Biochemist: What surface does the binder cover on this target, a glutathione-dependent peroxiredoxin?

The target sequence is: MEGKKCSSVVLKTRKIGKWVDVSTDDIFKGKKVILFSLPGAFTPVCSEKQLPGFEENYDKLLGLGINEVYCISVNDGFVMNAWADQQNLRKVKVLPDGNADFTRSMGMLVDKKHVGFGQRSWRYCAIINDGVVEKWWQEDGMNNDGSDPDPYDQTTPENCIEYLSKK

The starting minibinder, 63 residues long, is: NLSEAELERLRRRMARFTEDEQMEIEYEARQYLNARGLSGFALRMQLDAAIAEVAMERLNEPL

The predicted pose of the binder on its target:
Amino acid sequence: MEGKKCSSVVLKTRKIGKWVDVSTDDIFKGKKVILFSLPGAFTPVCSEKQLPGFEENYDKLLGLGINEVYCISVNDGFVMNAWADQQNLRKVKVLPDGNADFTRSMGMLVDKKHVGFGQRSWRYCAIINDGVVEKWWQEDGMNNDGSDPDPYDQTTPENCIEYLSKK
Amino acid sequence: NLSEAELERLRRRMARFTEDEQMEIEYEARQYLNARGLSGFALRMQLDAAIAEVAMERLNEPL
Repeated sequence: MEGKKCSSVVLKTRKIGKWVDVSTDDIFKGKKVILFSLPGAFTPVCSEKQLPGFEENYDKLLGLGINEVYCISVNDGFVMNAWADQQNLRKVKVLPDGNADFTRSMGMLVDKKHVGFGQRSWRYCAIINDGVVEKWWQEDGMNNDGSDPDPYDQTTPENCIEYLSKK
Repeated sequence: NLSEAELERLRRRMARFTEDEQMEIEYEARQYLNARGLSGFALRMQLDAAIAEVAMERLNEPL
């Protein structure tokens, strides 16, 4: 993954009663960002650990040279907005990848039929510098057979901080 | 609860702010609604109107 140039895709976002197209090129251009992806909005590990952890550490991450922190998921803009409201987000921005185009382009689309999710993202976290992956974390045991324990060990804000704190 | 005309005015006003400022406006609007006992779906039904109030206050400073 490291050294990969992210694909240009259009995300369908929902803002103030309208659909608004957002290009991933515009998200990444001229910026050093954290992008983390997860199996779905409202799900337990995402809602209780990963998203709150990045929200709490947002200012520290920016102090370490990050321009923005994005949470992407294979969910539509209505779901992502409702989740951001429920999580009371102030800092982290959500990105709805409801068509899964970005997640597919990253090779991270997995079958979660066993819990009725359909196609979703495997959990990953990346530092992306001007659209190029600088550092990549993903959880162990990526599969399509539904045997995953939904691990959360690698894709943490703490690992991002540790990496960014090295000279 | 906002008319289409009101929504269009809100979109134009919000476009004057950076993405970070828009997030802060939205956060302030949610805090206002939470303080009034609204959450979940009830909050979402009122959110655009609360956002409009916060955005207008930030833009309508007296000379």

Structural biologist: It covers two patches. The binder's first helix lies against target Ile16 and Lys18, while its second follows a largely polar stretch from target Asp85, in a helix, through a loop to Lys93, in a strand. Every structure here, and every gain, loss or tie, is computed rather than measured.

Biochemist: Each variant is built on the best design so far, the parent. What happens with isoleucine in place of Leu7, threonine in place of Arg11 and histidine in place of Tyr27?

Structural biologist: Leu7 and Arg11 rest on target Ile16, with Arg11 also hydrogen-bonding to its backbone and touching Lys18. Tyr27 lies against target Asn88 and Arg90. Predicted affinity decreases sharply, and no reliable binding position emerges. Both patches are altered, so no single change takes the blame.

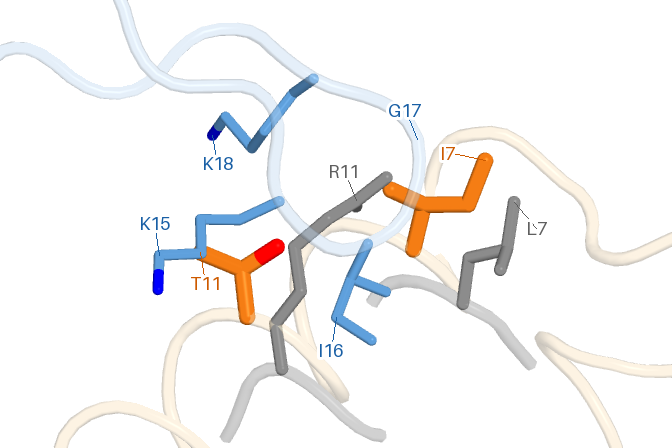
Threonine in place of Arg11 and isoleucine in place of Leu7, with old side chains gray, new ones orange and target Lys15 to Lys18 blue. In every panel, a dashed line is a polar contact in that particular model; the text follows the consensus of the predictions, so the two can differ.

Biochemist: And tyrosine in place of Glu8?

Structural biologist: Glu8, in the first helix, only grazes target Lys18. The variant is a far poorer predicted binder, with an uncertain placement. So faint a contact doesn't explain that, though the negative charge may help stabilize an arginine-rich helix.

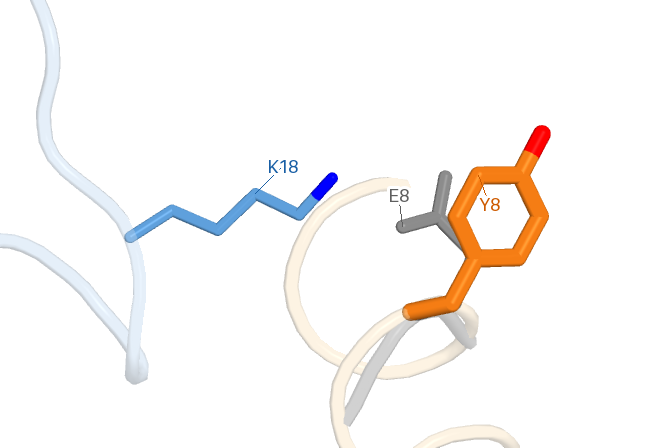
Tyrosine in place of Glu8, overlaid on the parent's pose near target Lys18.

Biochemist: What about histidine in place of Glu4 and leucine in place of Met23?

Structural biologist: Glu4 just brushes target Lys18, while Met23, in the second helix, nestles against target Leu89, Arg90, Lys91 and Lys93. Predicted affinity decreases greatly, leaving no dependable pose. Branched leucine may fit worse than a flexible, unbranched chain, but its effect isn't isolated.

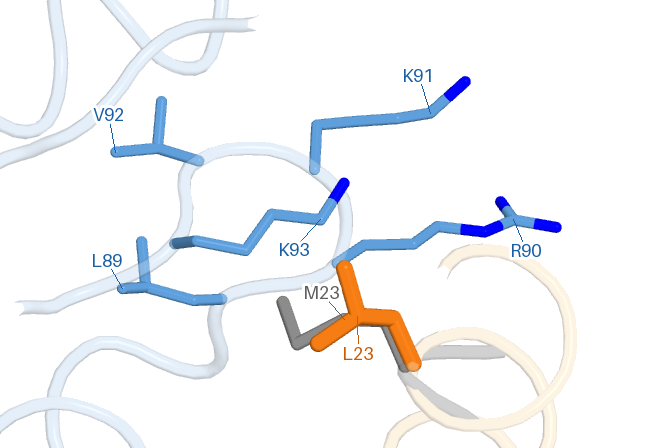
Leucine in place of Met23, overlaid on the parent's pose beside target Leu89 to Lys93.

Biochemist: Suppose we have isoleucine in place of Asp20 and histidine in place of Tyr27?

Structural biologist: Asp20 forms a salt bridge with target Lys93, near the like-charged Glu68, and Tyr27 covers target Asn88 and Arg90. This is a much poorer predicted binder, and its position is unresolved. Removing a charge pair and shrinking the ring could each contribute.

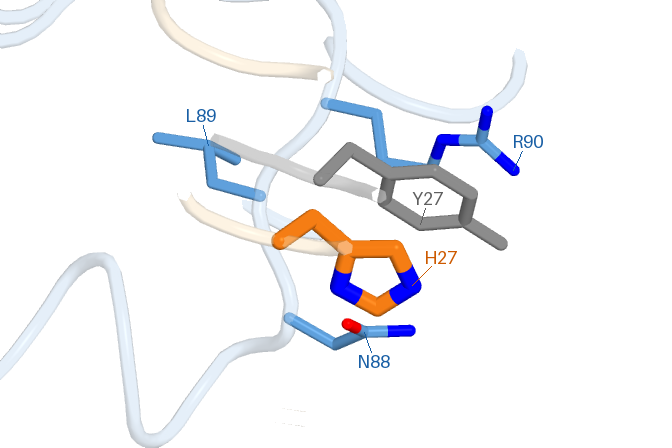
Histidine in place of Tyr27, with target Asn88, Leu89 and Arg90.

Biochemist: How about lysine in place of Leu7, aspartate in place of Glu19 and arginine in place of Asn34?

Structural biologist: Leu7 touches target Ile16, Glu19 meets target Lys93 near Glu68, and Asn34 has no regular partner. Predicted affinity increases, and this becomes the parent. Lys7 still touches Ile16, now joined by binder Asp48, while Asp19 scarcely reaches Lys93. Arg34 hydrogen-bonds to target Asn88 and the Asp85 backbone. Its longer reach may help, but the three changes share the result.

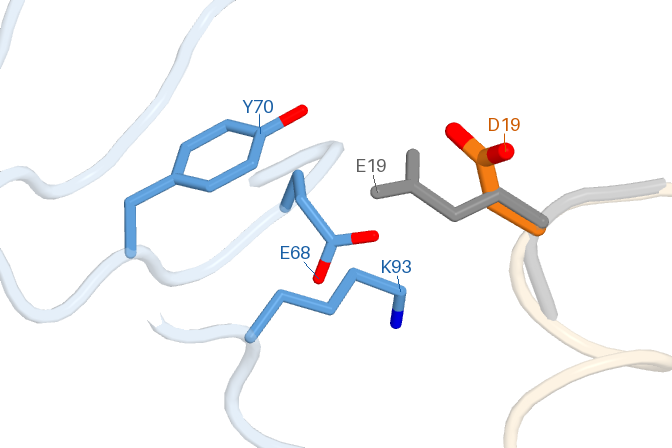
Aspartate in place of Glu19, with target Glu68, Tyr70 and Lys93.

Biochemist: What does arginine in place of Tyr32 do?

Structural biologist: Tyr32, in the second helix, makes no lasting contact with the target. The variant is a better predicted binder, so the change is carried forward. Arg32 makes none either, and the contacts leave the gain unexplained.

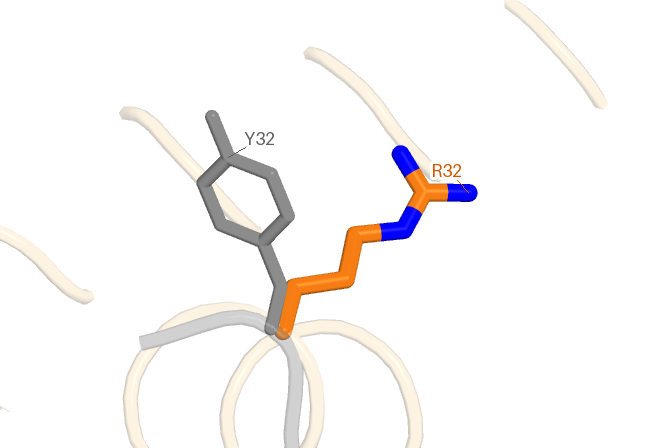
Arginine in place of Tyr32, with no target residue near enough to show.

Biochemist: And glutamine in place of Met23?

Structural biologist: Met23 still sits against target Leu89, Arg90, Lys91 and Lys93. Predicted affinity increases, giving a new parent. Gln23 stays against Arg90 and Lys93 and adds a hydrogen bond to the backbone of target Val92. Glutamine probably suits the site because it has similar reach, with an amide that can pair with exposed backbone.

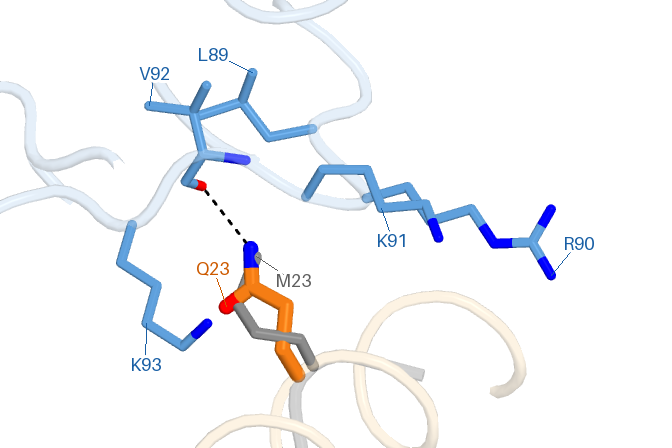
Glutamine in place of Met23, beside target Arg90, Val92 and Lys93.

Biochemist: What comes of lysine in place of Leu10, arginine in place of Glu24 and isoleucine in place of Tyr27?

Structural biologist: Leu10 leans on target Ile16, Glu24 forms salt bridges with target Arg90 and Lys91, and Tyr27 lies over target Leu89 and Arg90. The result is a far poorer predicted binder with no trustworthy pose. Arginine facing a positive loop is likely repelled, though lost packing at either other position could matter too.

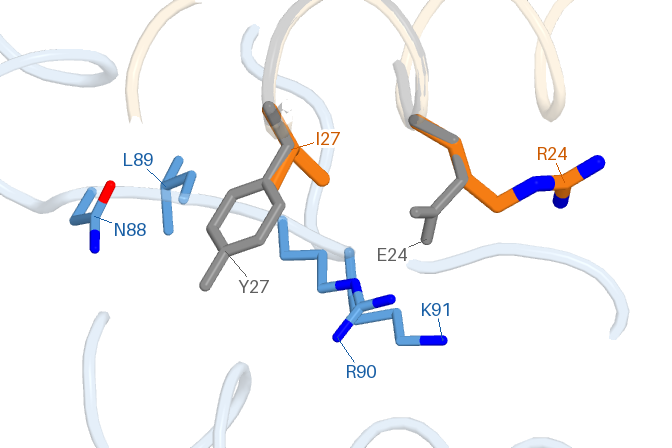
Arginine in place of Glu24 and isoleucine in place of Tyr27, overlaid on the parent's pose by target Asn88 to Lys91.

Biochemist: And valine in place of Leu33?

Structural biologist: Leu33, in the second helix, has no consistent target partner. Predicted affinity is about unchanged, so the parent stays. Val33 has no partner either. Binder Leu43 now touches target Asp85, and binder Arg44 hydrogen-bonds to the backbone of target Asn81, without evident benefit.

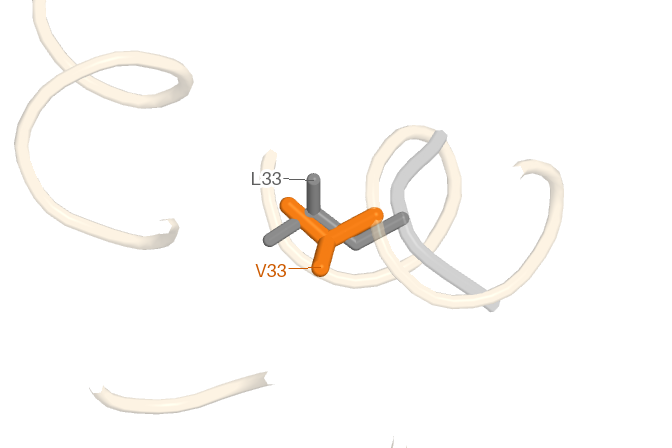
Valine in place of Leu33, with no target residue close enough to draw.

Biochemist: What about threonine in place of Asp19 and methionine in place of Arg30?

Structural biologist: Asp19 skims target Lys93. Arg30 forms a salt bridge with target Asp85 and hydrogen-bonds to Asn88 and the Leu89 backbone. Predicted affinity decreases, and the binder shifts. Met30 merely rests on Asp85, and Thr19 meets target Val22. Binder Asp20 trades Lys93 for target Lys31 and Tyr70, while Gln23 loses its bond to target Val92. Losing arginine's polar anchoring plausibly allows the slide, though the changes aren't separated.

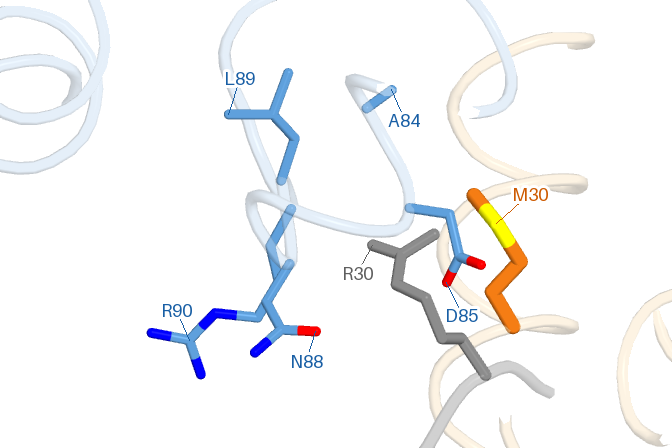
Methionine in place of Arg30, with target Asp85, Asn88 and Leu89.

Biochemist: How does glutamate in place of Asp19 fare, together with valine in place of Ala55?

Structural biologist: Asp19 hardly reaches target Lys93, and Ala55, in the third helix, has no stable target contact. This is a better predicted binder, and both changes are kept. Glu19, the starting residue, now forms a salt bridge with target Lys31, hydrogen-bonds to Tyr70 and touches Lys93, despite nearby Glu68. Binder Arg44 gains the Asn81 backbone bond, while Glu24 loses its packing on target Arg90. Glutamate's extra length probably helps, although Val55, which finds no partner, could act indirectly.

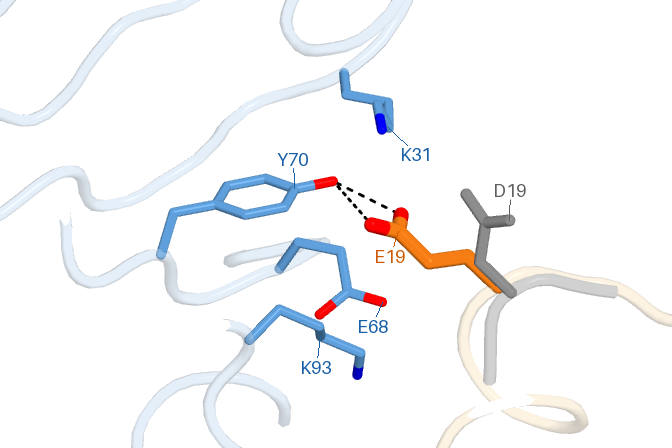
Glutamate in place of Asp19, among target Lys31, Glu68, Tyr70 and Lys93.

Biochemist: Then lysine in place of Gln23 and aspartate in place of Glu24?

Structural biologist: Gln23 bonds to the backbone of target Val92, and Glu24 pairs with target Arg90. Predicted affinity decreases steeply. Asp24 keeps the salt bridge, while Lys23 lies against target Leu89, Arg90 and Lys93 without the backbone bond. That loss, plus a positive charge among positive neighbors, is a likely cause, but the shorter acid may contribute.

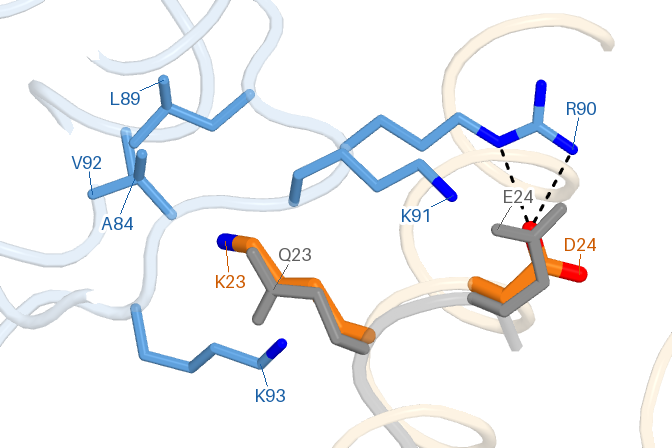
Lysine in place of Gln23 and aspartate in place of Glu24, beside target Leu89 to Lys93.

Biochemist: What happens with tyrosine in place of Asp48?

Structural biologist: Asp48 touches target Ile16 from the third helix. The variant is a poorer predicted binder. Tyr48 contacts Ile16 and Gly17 and hydrogen-bonds to the Gly17 backbone, but binder Arg44 loses its hold on target Asn81. The bulky ring may gain local contacts at the expense of how the helix sits.

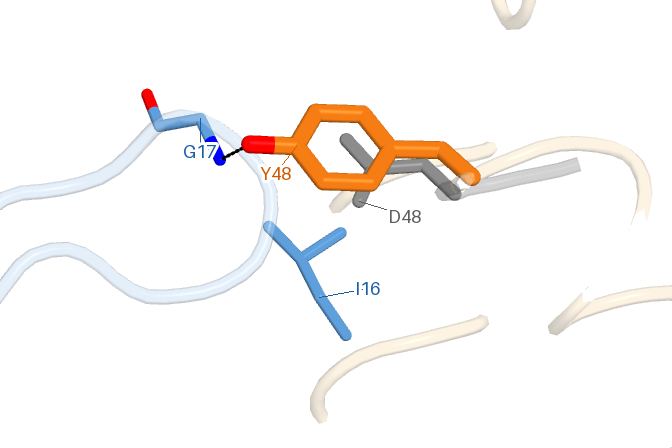
Tyrosine in place of Asp48, next to target Ile16 and Gly17.

Biochemist: And tyrosine in place of Arg30?

Structural biologist: Arg30 ties together target Asp85, Asn88 and the Leu89 backbone. There is a large decrease in predicted affinity, and the binder cannot be placed with confidence. Like methionine, tyrosine lacks the positive charge and fan of hydrogen-bond donors that this site appears to need.

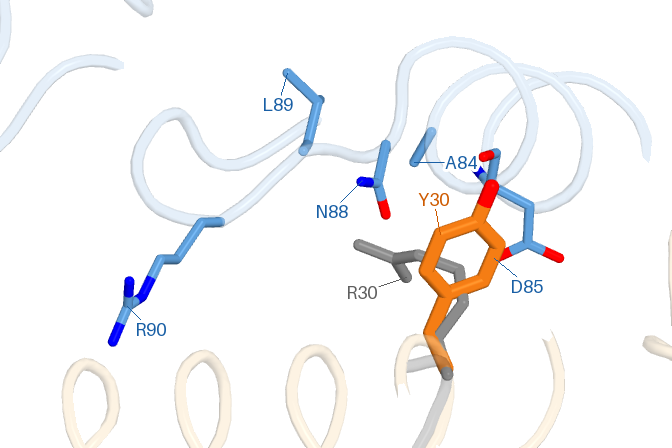
Tyrosine in place of Arg30, overlaid on the parent's pose near target Asp85, Asn88 and Leu89.

Biochemist: How about glutamine in place of Leu10?

Structural biologist: Leu10 makes a hydrophobic contact with target Ile16. This variant is a much poorer predicted binder. Gln10 only brushes Ile16, and binder Arg44 loses its bond to target Asn81. A polar amide is probably a poor cover for isoleucine, which also fits the earlier variant containing Lys10.

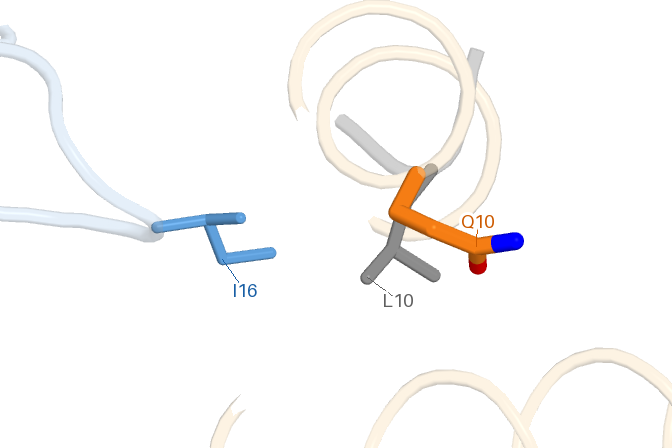
Glutamine in place of Leu10, beside target Ile16.

Biochemist: What of alanine in place of Lys7, aspartate in place of Glu8 and glutamate in place of Asp48?

Structural biologist: Lys7 and Asp48 both touch target Ile16, and Glu8 grazes target Lys18. Predicted affinity decreases. Ala7 scarcely meets Ile16 and Asp8 has no regular contact, while Glu48 keeps Ile16 and bonds to the backbone of target Gly17. Reduced packing from the first helix may outweigh that bond, though no change is isolated.

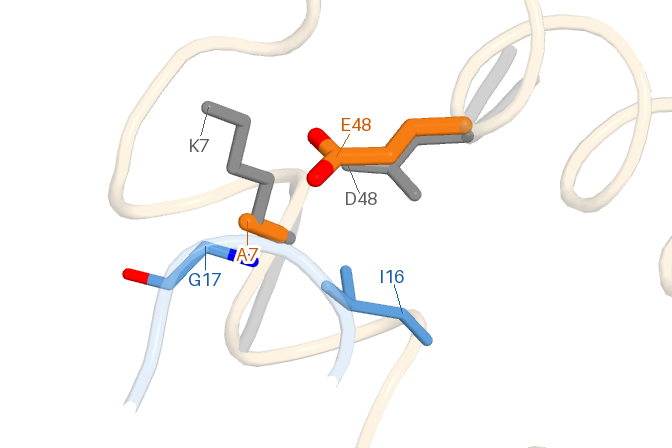
Glutamate in place of Asp48 and alanine in place of Lys7, with target Ile16 and Gly17.

Biochemist: And histidine in place of Tyr27, on its own?

Structural biologist: Tyr27 spans target Asn88, Leu89 and Arg90. Predicted affinity decreases sharply. His27 touches only Arg90. Binder Arg30 loses packing on Asn88 and Arg44 leaves target Asn81, although Glu24 gains packing on Arg90 and Arg34 bonds to the backbone of target Asp85. The smaller ring seems to cover too little of the loop, which may also have hurt the earlier His27 variants.

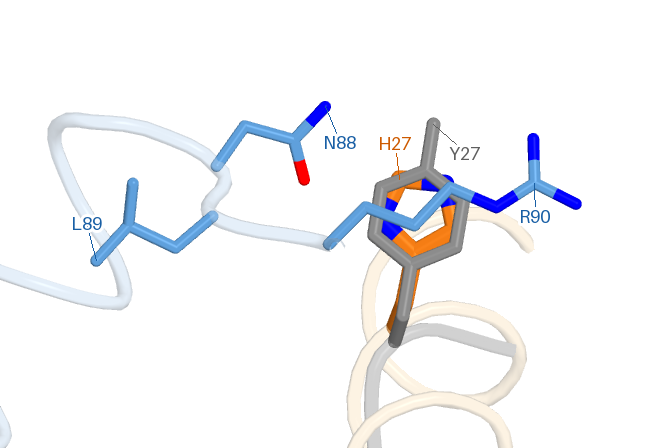
Histidine in place of Tyr27, beside target Asn88, Leu89 and Arg90.

Biochemist: What does asparagine in place of Arg11 do?

Structural biologist: Arg11 bonds to the backbone of target Ile16 and lies along both Ile16 and the like-charged Lys18. The variant is a poorer predicted binder. Asn11 keeps the bond and the Lys18 contact but no longer packs against Ile16, and binder Arg44 again leaves target Asn81. Arginine's long chain apparently contributes more than its charge costs.

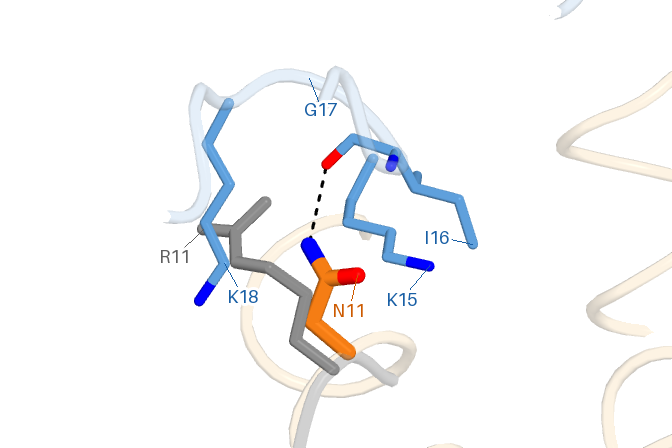
Asparagine in place of Arg11, with target Lys15 to Lys18.

Biochemist: Which design comes out best overall?

Structural biologist: The one carrying Lys7, Gln23, Arg32, Arg34 and Val55, with Glu19 restored. It is a far better predicted binder than the start, and its interface is modelled with confidence.

Its sequence is: NLSEAEKERLRRRMARFTEDEQQEIEYEARQRLRARGLSGFALRMQLDAAIAEVVMERLNEPL

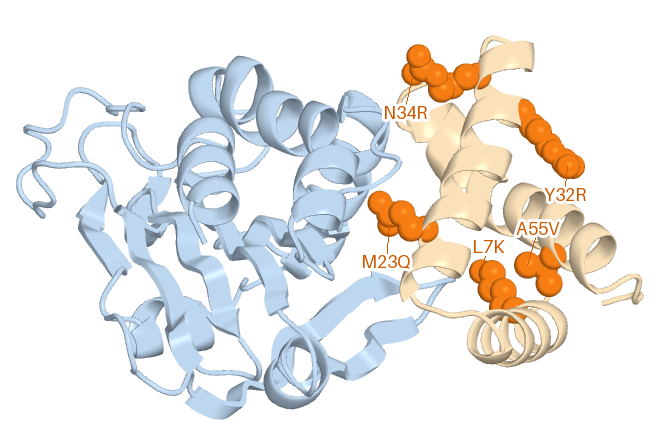
The whole final complex, with the target pale blue, the binder pale orange and side chains that differ from the start as orange spheres.

Biochemist: So what does this target want from a binder?

Structural biologist: The predictions favor surrounding target Ile16 with hydrophobic Leu10 and the long chain of Arg11, supported by Lys7 and a compact Asp48. Along the second helix, they favor a neutral amide at 23 for the backbone of target Val92, tyrosine's broad ring at 27 over the loop, and arginine at 30 for target Asp85, Asn88 and Leu89. Acids at 19, 20 and 24 complement target Lys31, Lys93 and Arg90 respectively, and binder Arg34 reaches Asn88, though that evidence comes from combined changes. Binder Arg32 is favored for no visible reason.

They argue against polar residues at 10, shorter side chains at 11 or 27, uncharged replacements at 30, tyrosine at 8 or 48 and, less certainly, positive charge at 23 or 24. An added hydrogen bond, such as the one to target Gly17, need not raise predicted affinity when existing contacts are lost along the way.